User: The target is VapC9 PIN-like domain-containing protein from Candidatus Woesearchaeota archaeon.

Target sequence: MKQIFLDTNFLLLPGQYALNIIDEIERILHEKYLLLVLDETMTEIKKIVEEQKGLHKTAARLALEIIKKNGIQIKDTSLLQERKNTHHVDDLLFAIAHAQPFHTMIATQDKQLRERLKKRGVPCIVMKGKTHLEIM

Starting minibinder: QEEAIAAAFLKALKSGNSTWYLYIFARLLKEDLKKLKKKGKGKTEETKAIEKLLKAFKKILKKFKKN

Backbone model:
């Protein structure tokens, strides 16, 4: 079963571009999959809700509703953080994907993270043309 | 930003894709607007952006319901 980890900036896309990321993932994936977010990704989203204003805040609130409505699982990274001596989401995502590259996909808009993952053969899901998702 | 979001909202409605998240988004915008006005922040740039987007959404939703 494929594990798909959703990055903070990816989860903001529905509020920023009216893109239904759930329907789009279902359209492009032809195998069984599970949607996950890291505990630190949840922390980032909640921080946007608490500290940001306007449409950015509202997009983050929508992201929380999407996670709740679709039963997206939250992965505890506390042991991985200790082992890797980092709490940064990009480093945690890379470590998870690197450990199981054939069972992991990362949904992210972060170009630098995507390039790191591509060098290791880990597939990424990305928004193209502000209109749809593709696997890269 | 607001115009791009409204245009994407209209495109999503016309394409026949699932739109449940857009109705949630509109609800959240209304809640945020109410909280800002209650705190006396009714004339901030944040509030103006939310009002502008909600106006666009209401116009689109009225047109969609009539069709």
């Amino acid at each position: 079963m494929k594990q798909i980890f959703l990055d903070t900036n990816f989860l903001l896309l529905p509020g920023q571009y009216a893109l239904n990321i759930i329907d789009e993932i279902e359209r492009i994936l032809h195998e069984k999959y599970l949607l996950l977010v890291l505990d630190e990704t949840m922390t980032e989203i909640k921080k946007i809700v608490e500290e940001q204003k306007g449409l950015h805040k509202t997009a983050a609130r929508l992201a929380l509703e999407i996670i709740k409505k679709n039963g997206i699982q939250i992965k505890d990274t506390s042991l991985l953080q200790e082992r890797k001596n980092t709490h940064h989401v990009d480093d945690l995502l890379f470590a998870i994907a690197h450990a199981q590259p054939f069972h992991t996909m990362i949904a992210t808009q972060d170009k630098q993270l995507r390039e790191r993952l591509k060098k290791r053969g880990v597939p990424c899901i990305v928004m193209k043309g502000k209109t749809h998702l593709e696997i890269m | 930003q607001e115009e791009a979001i409204a245009a994407a909202f209209l495109k999503a409605l016309k394409s026949g894709n699932s739109t449940w998240y857009l109705y949630i988004f509109a609800r959240l915008l209304k809640e945020d607007l109410k909280k800002l006005k209650k705190k006396g922040k009714g004339k901030t740039e944040e509030t103006k952006a939310i009002e502008k987007l909600l106006k666009a959404f209401k116009k689109i939703l009225k047109k969609f319901k009539k069709n």

All structures and binding effects discussed here are predicted by computer rather than measured in a laboratory.

What does the binder substitution I5T do?

Reply: Predicted affinity is about unchanged, so the start remains the running best. Ile5, in the binder's first helix, grazes the target's Gly15, Gln16 and Leu55. Threonine hydrogen-bonds to the Gln16 backbone and rests against Leu55, but binder Ser18 and Tyr21 lose hydrogen bonds, perhaps cancelling any benefit.

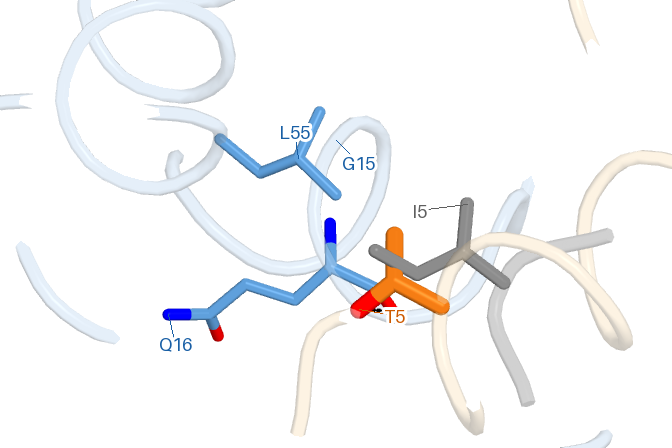
I5T beside target Gly15, Gln16 and Leu55, with the old side chain gray, the new one orange and target residues blue. Here and below, any dashes link polar atoms that lie close in one sampled model; the text follows the consensus of the predictions, so the two can differ.

User: What about F9I, N17F and F25E together?

Reply: This is a large predicted loss, with no reliable placement of the binder. Originally, Phe9 and loop residue Asn17 only brush the target, while Phe25 in the second helix lies against its Gly15, Thr58 and Leu62. Burying a charge there is plausibly costly, though the substitutions are not separated.

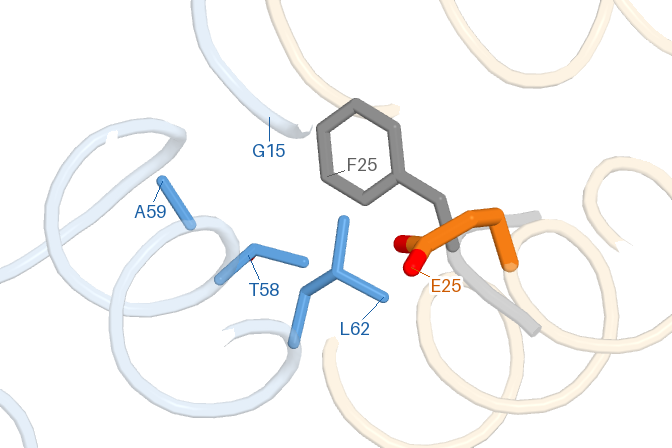
F25E laid onto the earlier pose, among target Gly15, Thr58, Ala59 and Leu62.

User: And I5L, R27F and L28Y?

Reply: The mutant comes out far behind in the prediction and has no dependable pose. In the second helix, Arg27 originally forms a salt bridge with target Glu65, and Leu28 fits against target Arg61 and Leu62. Phenylalanine cannot keep that bridge and tyrosine may be too bulky, but no single cause is isolated.

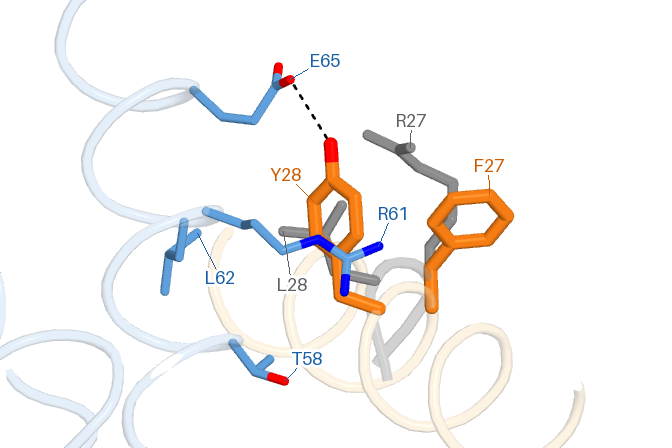
L28Y and R27F near target Thr58, Arg61, Leu62 and Glu65.

User: How does D32E fare?

Reply: Predicted affinity increases, making this the running best. Asp32, in the second helix, hydrogen-bonds to target Thr58 and pairs with Arg61. Glutamate instead forms a salt bridge with target Lys57 and a hydrogen bond to the Gly54 backbone. Its extra reach may suit this positively charged patch.

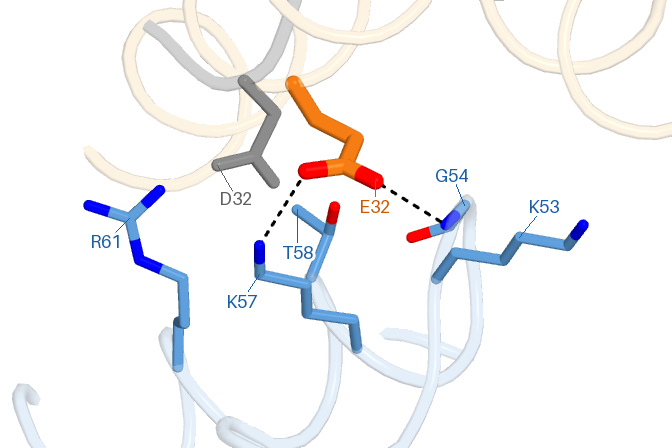
D32E with target Gly54, Lys57, Thr58 and Arg61.

User: What happens on adding F25D, L36M and E46D?

Reply: Predicted affinity decreases sharply, and no convincing complex emerges. Beforehand, Leu36 in the second helix has no lasting target contact, and Glu46 in the third only skims target Lys53 and Gly54. Replacing the Phe25 ring with an acid is again the likeliest cause, though unproven.

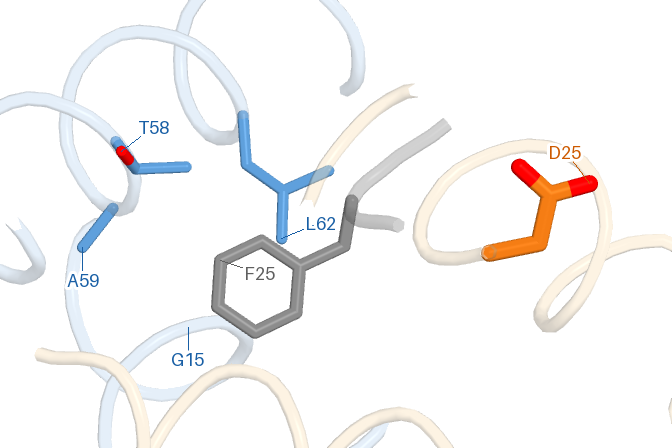
F25D laid onto the earlier pose, near target Gly15, Thr58, Ala59 and Leu62.

User: What does I5M do?

Reply: It comes out level in the prediction and is not kept. Ile5 contacts target Gln16, and methionine extends that to Gly15, apparently adding little.

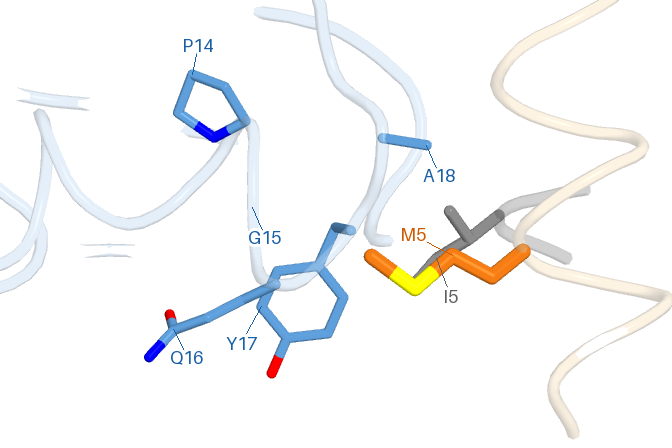
I5M alongside the target stretch from Pro14 to Ala18.

User: And Y21V?

Reply: That gives a predicted loss. Tyr21, in the second helix, lies against target Pro14, Asn20 and Leu62 and hydrogen-bonds to the Ala18 backbone. Valine retains only Leu62, suggesting it is too small to fill this site.

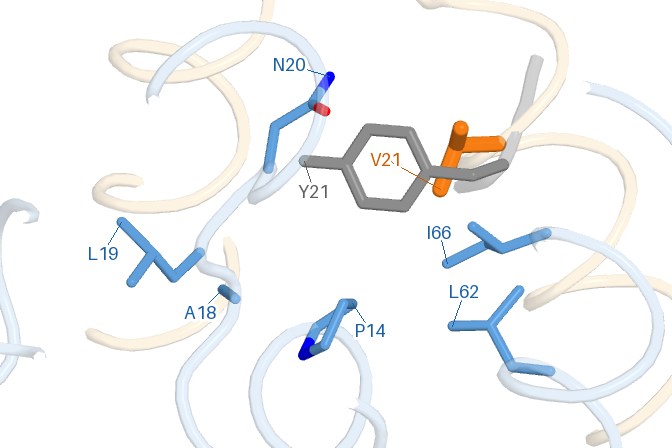
Y21V among target Pro14, Ala18, Asn20 and Leu62.

User: How about Q1S, I5R and Y21E?

Reply: This mutant falls behind in the prediction. At the binder's tip, Ser1 gives up a faint contact with target Gln16, whose backbone now bonds to Arg5. Glu21 hydrogen-bonds to target Asn20 and touches Ile66 but loses tyrosine's contacts with Pro14, Ala18 and Leu62. The missing ring may matter, although Arg5 could also contribute.

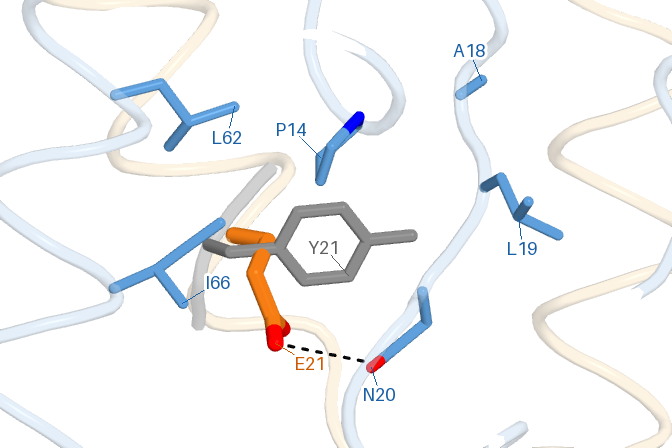
Y21E with target Pro14, Asn20, Leu62 and Ile66.

User: What comes of E2L?

Reply: There is no appreciable predicted change, so Glu2 stays. Leucine turns a glancing contact between the first helix and target Leu55 into a firmer one, which seems to count for little.

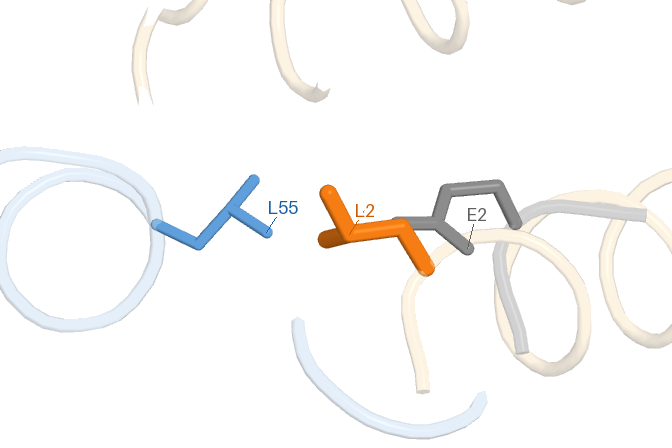
E2L next to target Leu55.

User: And S18N?

Reply: Predicted affinity holds about steady, and Ser18 stays. Asparagine preserves this loop's backbone hydrogen bond to target Asn20 and adds a bond to Asp23, while binder Ile5 loses its hold on target Gln16. Competition from water may limit the new bond's value.

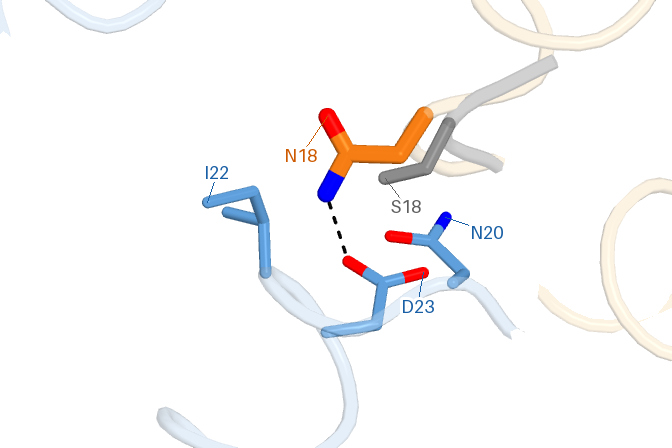
S18N near target Asn20, Ile22 and Asp23.

User: What do F9Y, F25Y and L28I do together?

Reply: They bring a predicted gain, and all enter the running best. In the first helix, Phe9 has no stable contact, whereas Tyr9 hydrogen-bonds to the target's Pro14 backbone and meets Ala18. Tyr25 keeps the ring's contacts and adds a hydrogen bond to target Thr58. Ile28 touches Thr58 as well as Arg61 and Leu62.

Binder Glu32 also gains a salt bridge to target Arg61, though its bond to Gly54 goes, as does the binder's Ser18 bond to target Asn20. Adding hydroxyls while preserving ring packing may help, but no substitution can take the credit alone.

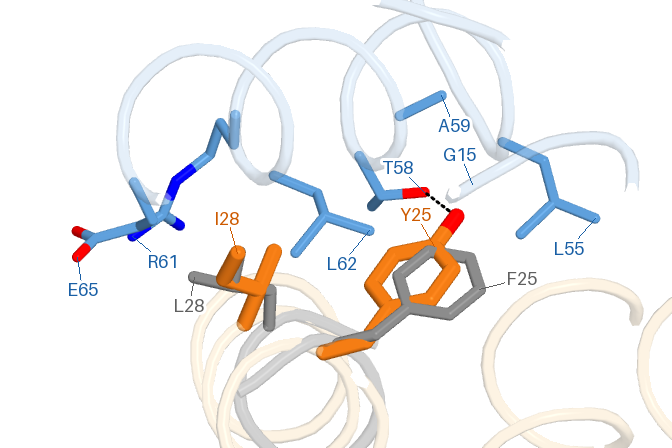
F25Y and L28I against target Gly15, Thr58, Arg61 and Leu62.

User: What about E46Q?

Reply: Predicted affinity decreases. Glutamine still lies against target Lys53 and Gly54 but loses Glu46's hydrogen bond to the Gly54 backbone. A charged carboxylate is probably the better acceptor here, especially beside a lysine.

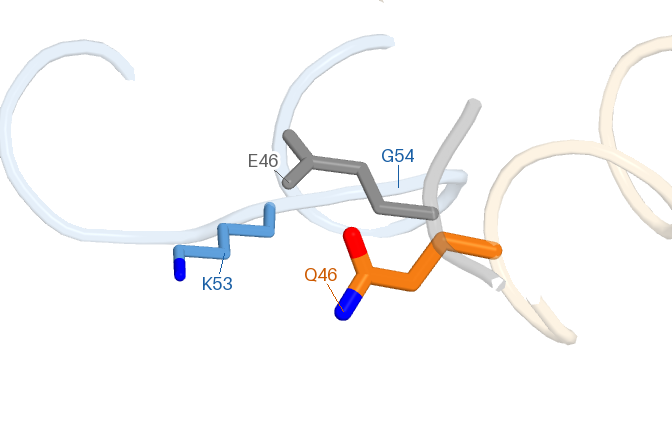
E46Q beside target Lys53 and Gly54.

User: How does A8L compare?

Reply: The prediction is essentially a tie, so Ala8 stays. This first-helix alanine lightly touches target Tyr17 and Ala18, and leucine sits more fully against Tyr17 without evident benefit.

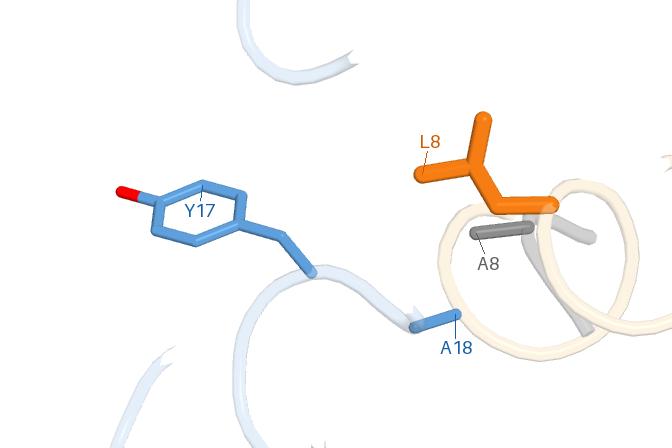
A8L with target Tyr17 and Ala18.

User: And R27K?

Reply: Predicted affinity hardly moves, and the running best stands. Lysine loses Arg27's salt bridge to target Glu65 and finds no regular partner, suggesting that the bridge is dispensable.

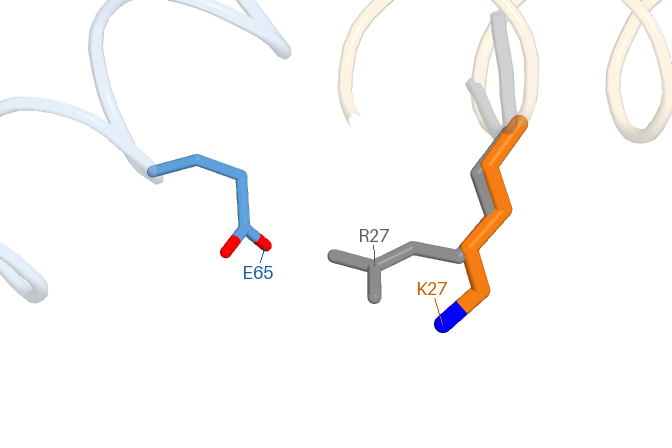
R27K near target Glu65.

User: What does I28H do?

Reply: It causes a large predicted loss, leaving the binder without a trustworthy pose. Ile28 nestles against target Thr58, Arg61 and Leu62. Histidine's polar ring probably fits poorly where leucine and isoleucine are accommodated, consistent with the earlier mutant containing L28Y.

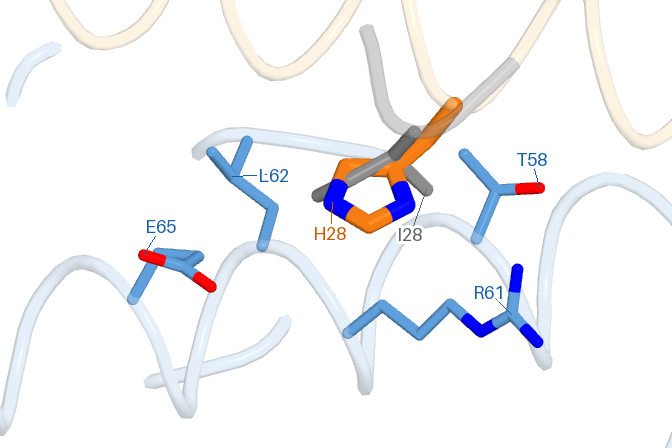
I28H among target Thr58, Arg61, Leu62 and Glu65.

User: How about Y21F?

Reply: It comes out ahead in the prediction and becomes the running best. Tyr21 contacts target Pro14, Asn20 and Ile66, with a hydrogen bond to Asn20. Phenylalanine settles against Pro14, Ala18, Leu19, Asn20 and Leu62, so shedding the hydroxyl may seat the ring better in this largely nonpolar site. Binder Ser18 also regains its bond to target Asn20, and Tyr25 bonds to the target's Ala59 backbone.

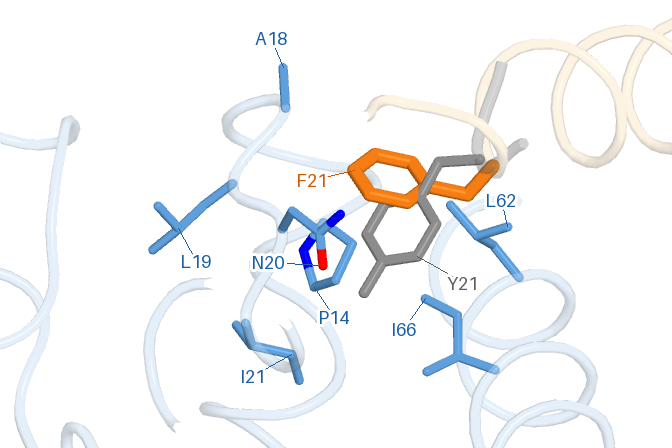
Y21F surrounded by target Pro14, Ala18, Leu19, Asn20 and Leu62.

User: What happens with G16N?

Reply: The result is a predicted loss. Neither residue at this loop position touches the target consistently, but nearby Ser18 loses its backbone bond to target Asn20. Glycine may allow a loop shape that asparagine disturbs.

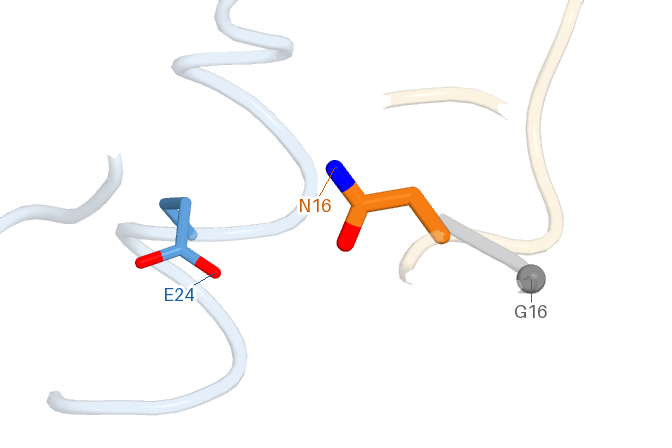
G16N near target Glu24, with the old binder laid onto the new pose.

User: And I5R alone?

Reply: Predicted affinity decreases steeply. Ile5 skims target Gly15, Gln16 and Leu55, whereas arginine leans on Gln16. Binder Tyr25 loses its bond to target Ala59, while Trp20 gains contact with target Asn70. These modest shifts do not explain so large a drop.

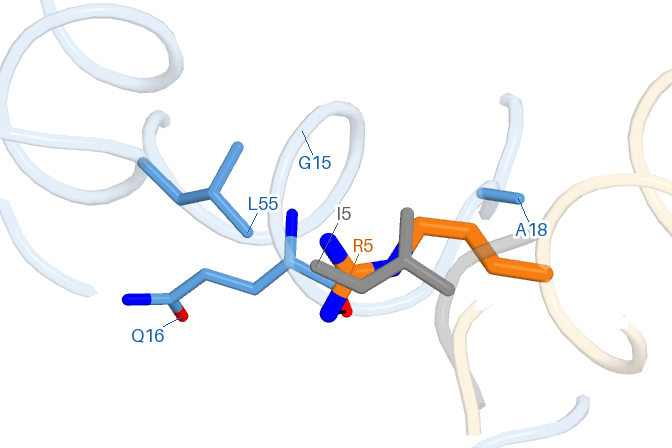
I5R beside target Gly15, Gln16, Ala18 and Leu55.

User: What about I5R with S18N and I50E?

Reply: This mutant lands far behind in the prediction. Arg5 only brushes the target, and Asn18 hydrogen-bonds to its Asn20 and Asp23. In the third helix, Glu50 replaces isoleucine's light contacts with hydrogen bonds to target Thr58 and the Leu55 backbone. Meanwhile, binder Tyr25 loses its bond to Thr58, and Phe21 loses target Ala18 and Leu19. Glu50 may compete with Tyr25, but I5R already gives a large predicted loss by itself.

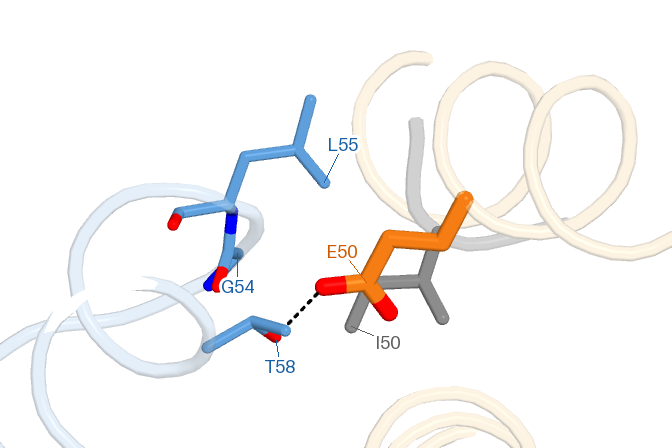
I50E with target Gly54, Leu55 and Thr58.

User: Which design is best overall?

Reply: The one carrying F9Y, Y21F, F25Y, L28I and D32E, which comes out far ahead of the start in the prediction and has a confidently modelled interface.

Final sequence: QEEAIAAAYLKALKSGNSTWFLYIYARILKEELKKLKKKGKGKTEETKAIEKLLKAFKKILKKFKKN

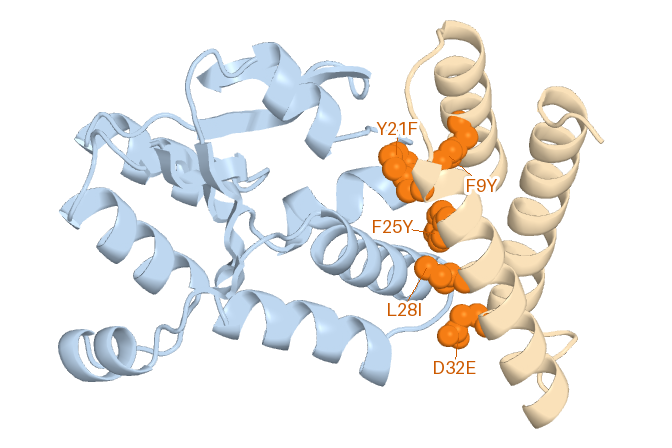
The whole final complex, with the target pale blue, the binder pale orange and side chains that differ from the start as orange spheres.

User: What does this target want from a binder?

Reply: The predictions favor a second helix that lays hydrophobic side chains around target Leu62. That means phenylalanine at 21, an aromatic ring at 25 and an aliphatic residue such as isoleucine at 28. Tyrosines at 9 and 25, favored as part of a combination, offer hydrogen bonds to target Pro14 and Thr58.

Around that core, they favor glutamate at 32 to reach target Lys57 and Arg61, glutamate at 46 for the target's Gly54 backbone, and glycine at loop position 16. Extra contacts from binder positions 2, 5, 8 and 18 bring little. The predictions argue against arginine at 5, valine at 21 and histidine at 28 and, less certainly because they appear only in combinations, against acids at 21 or 25.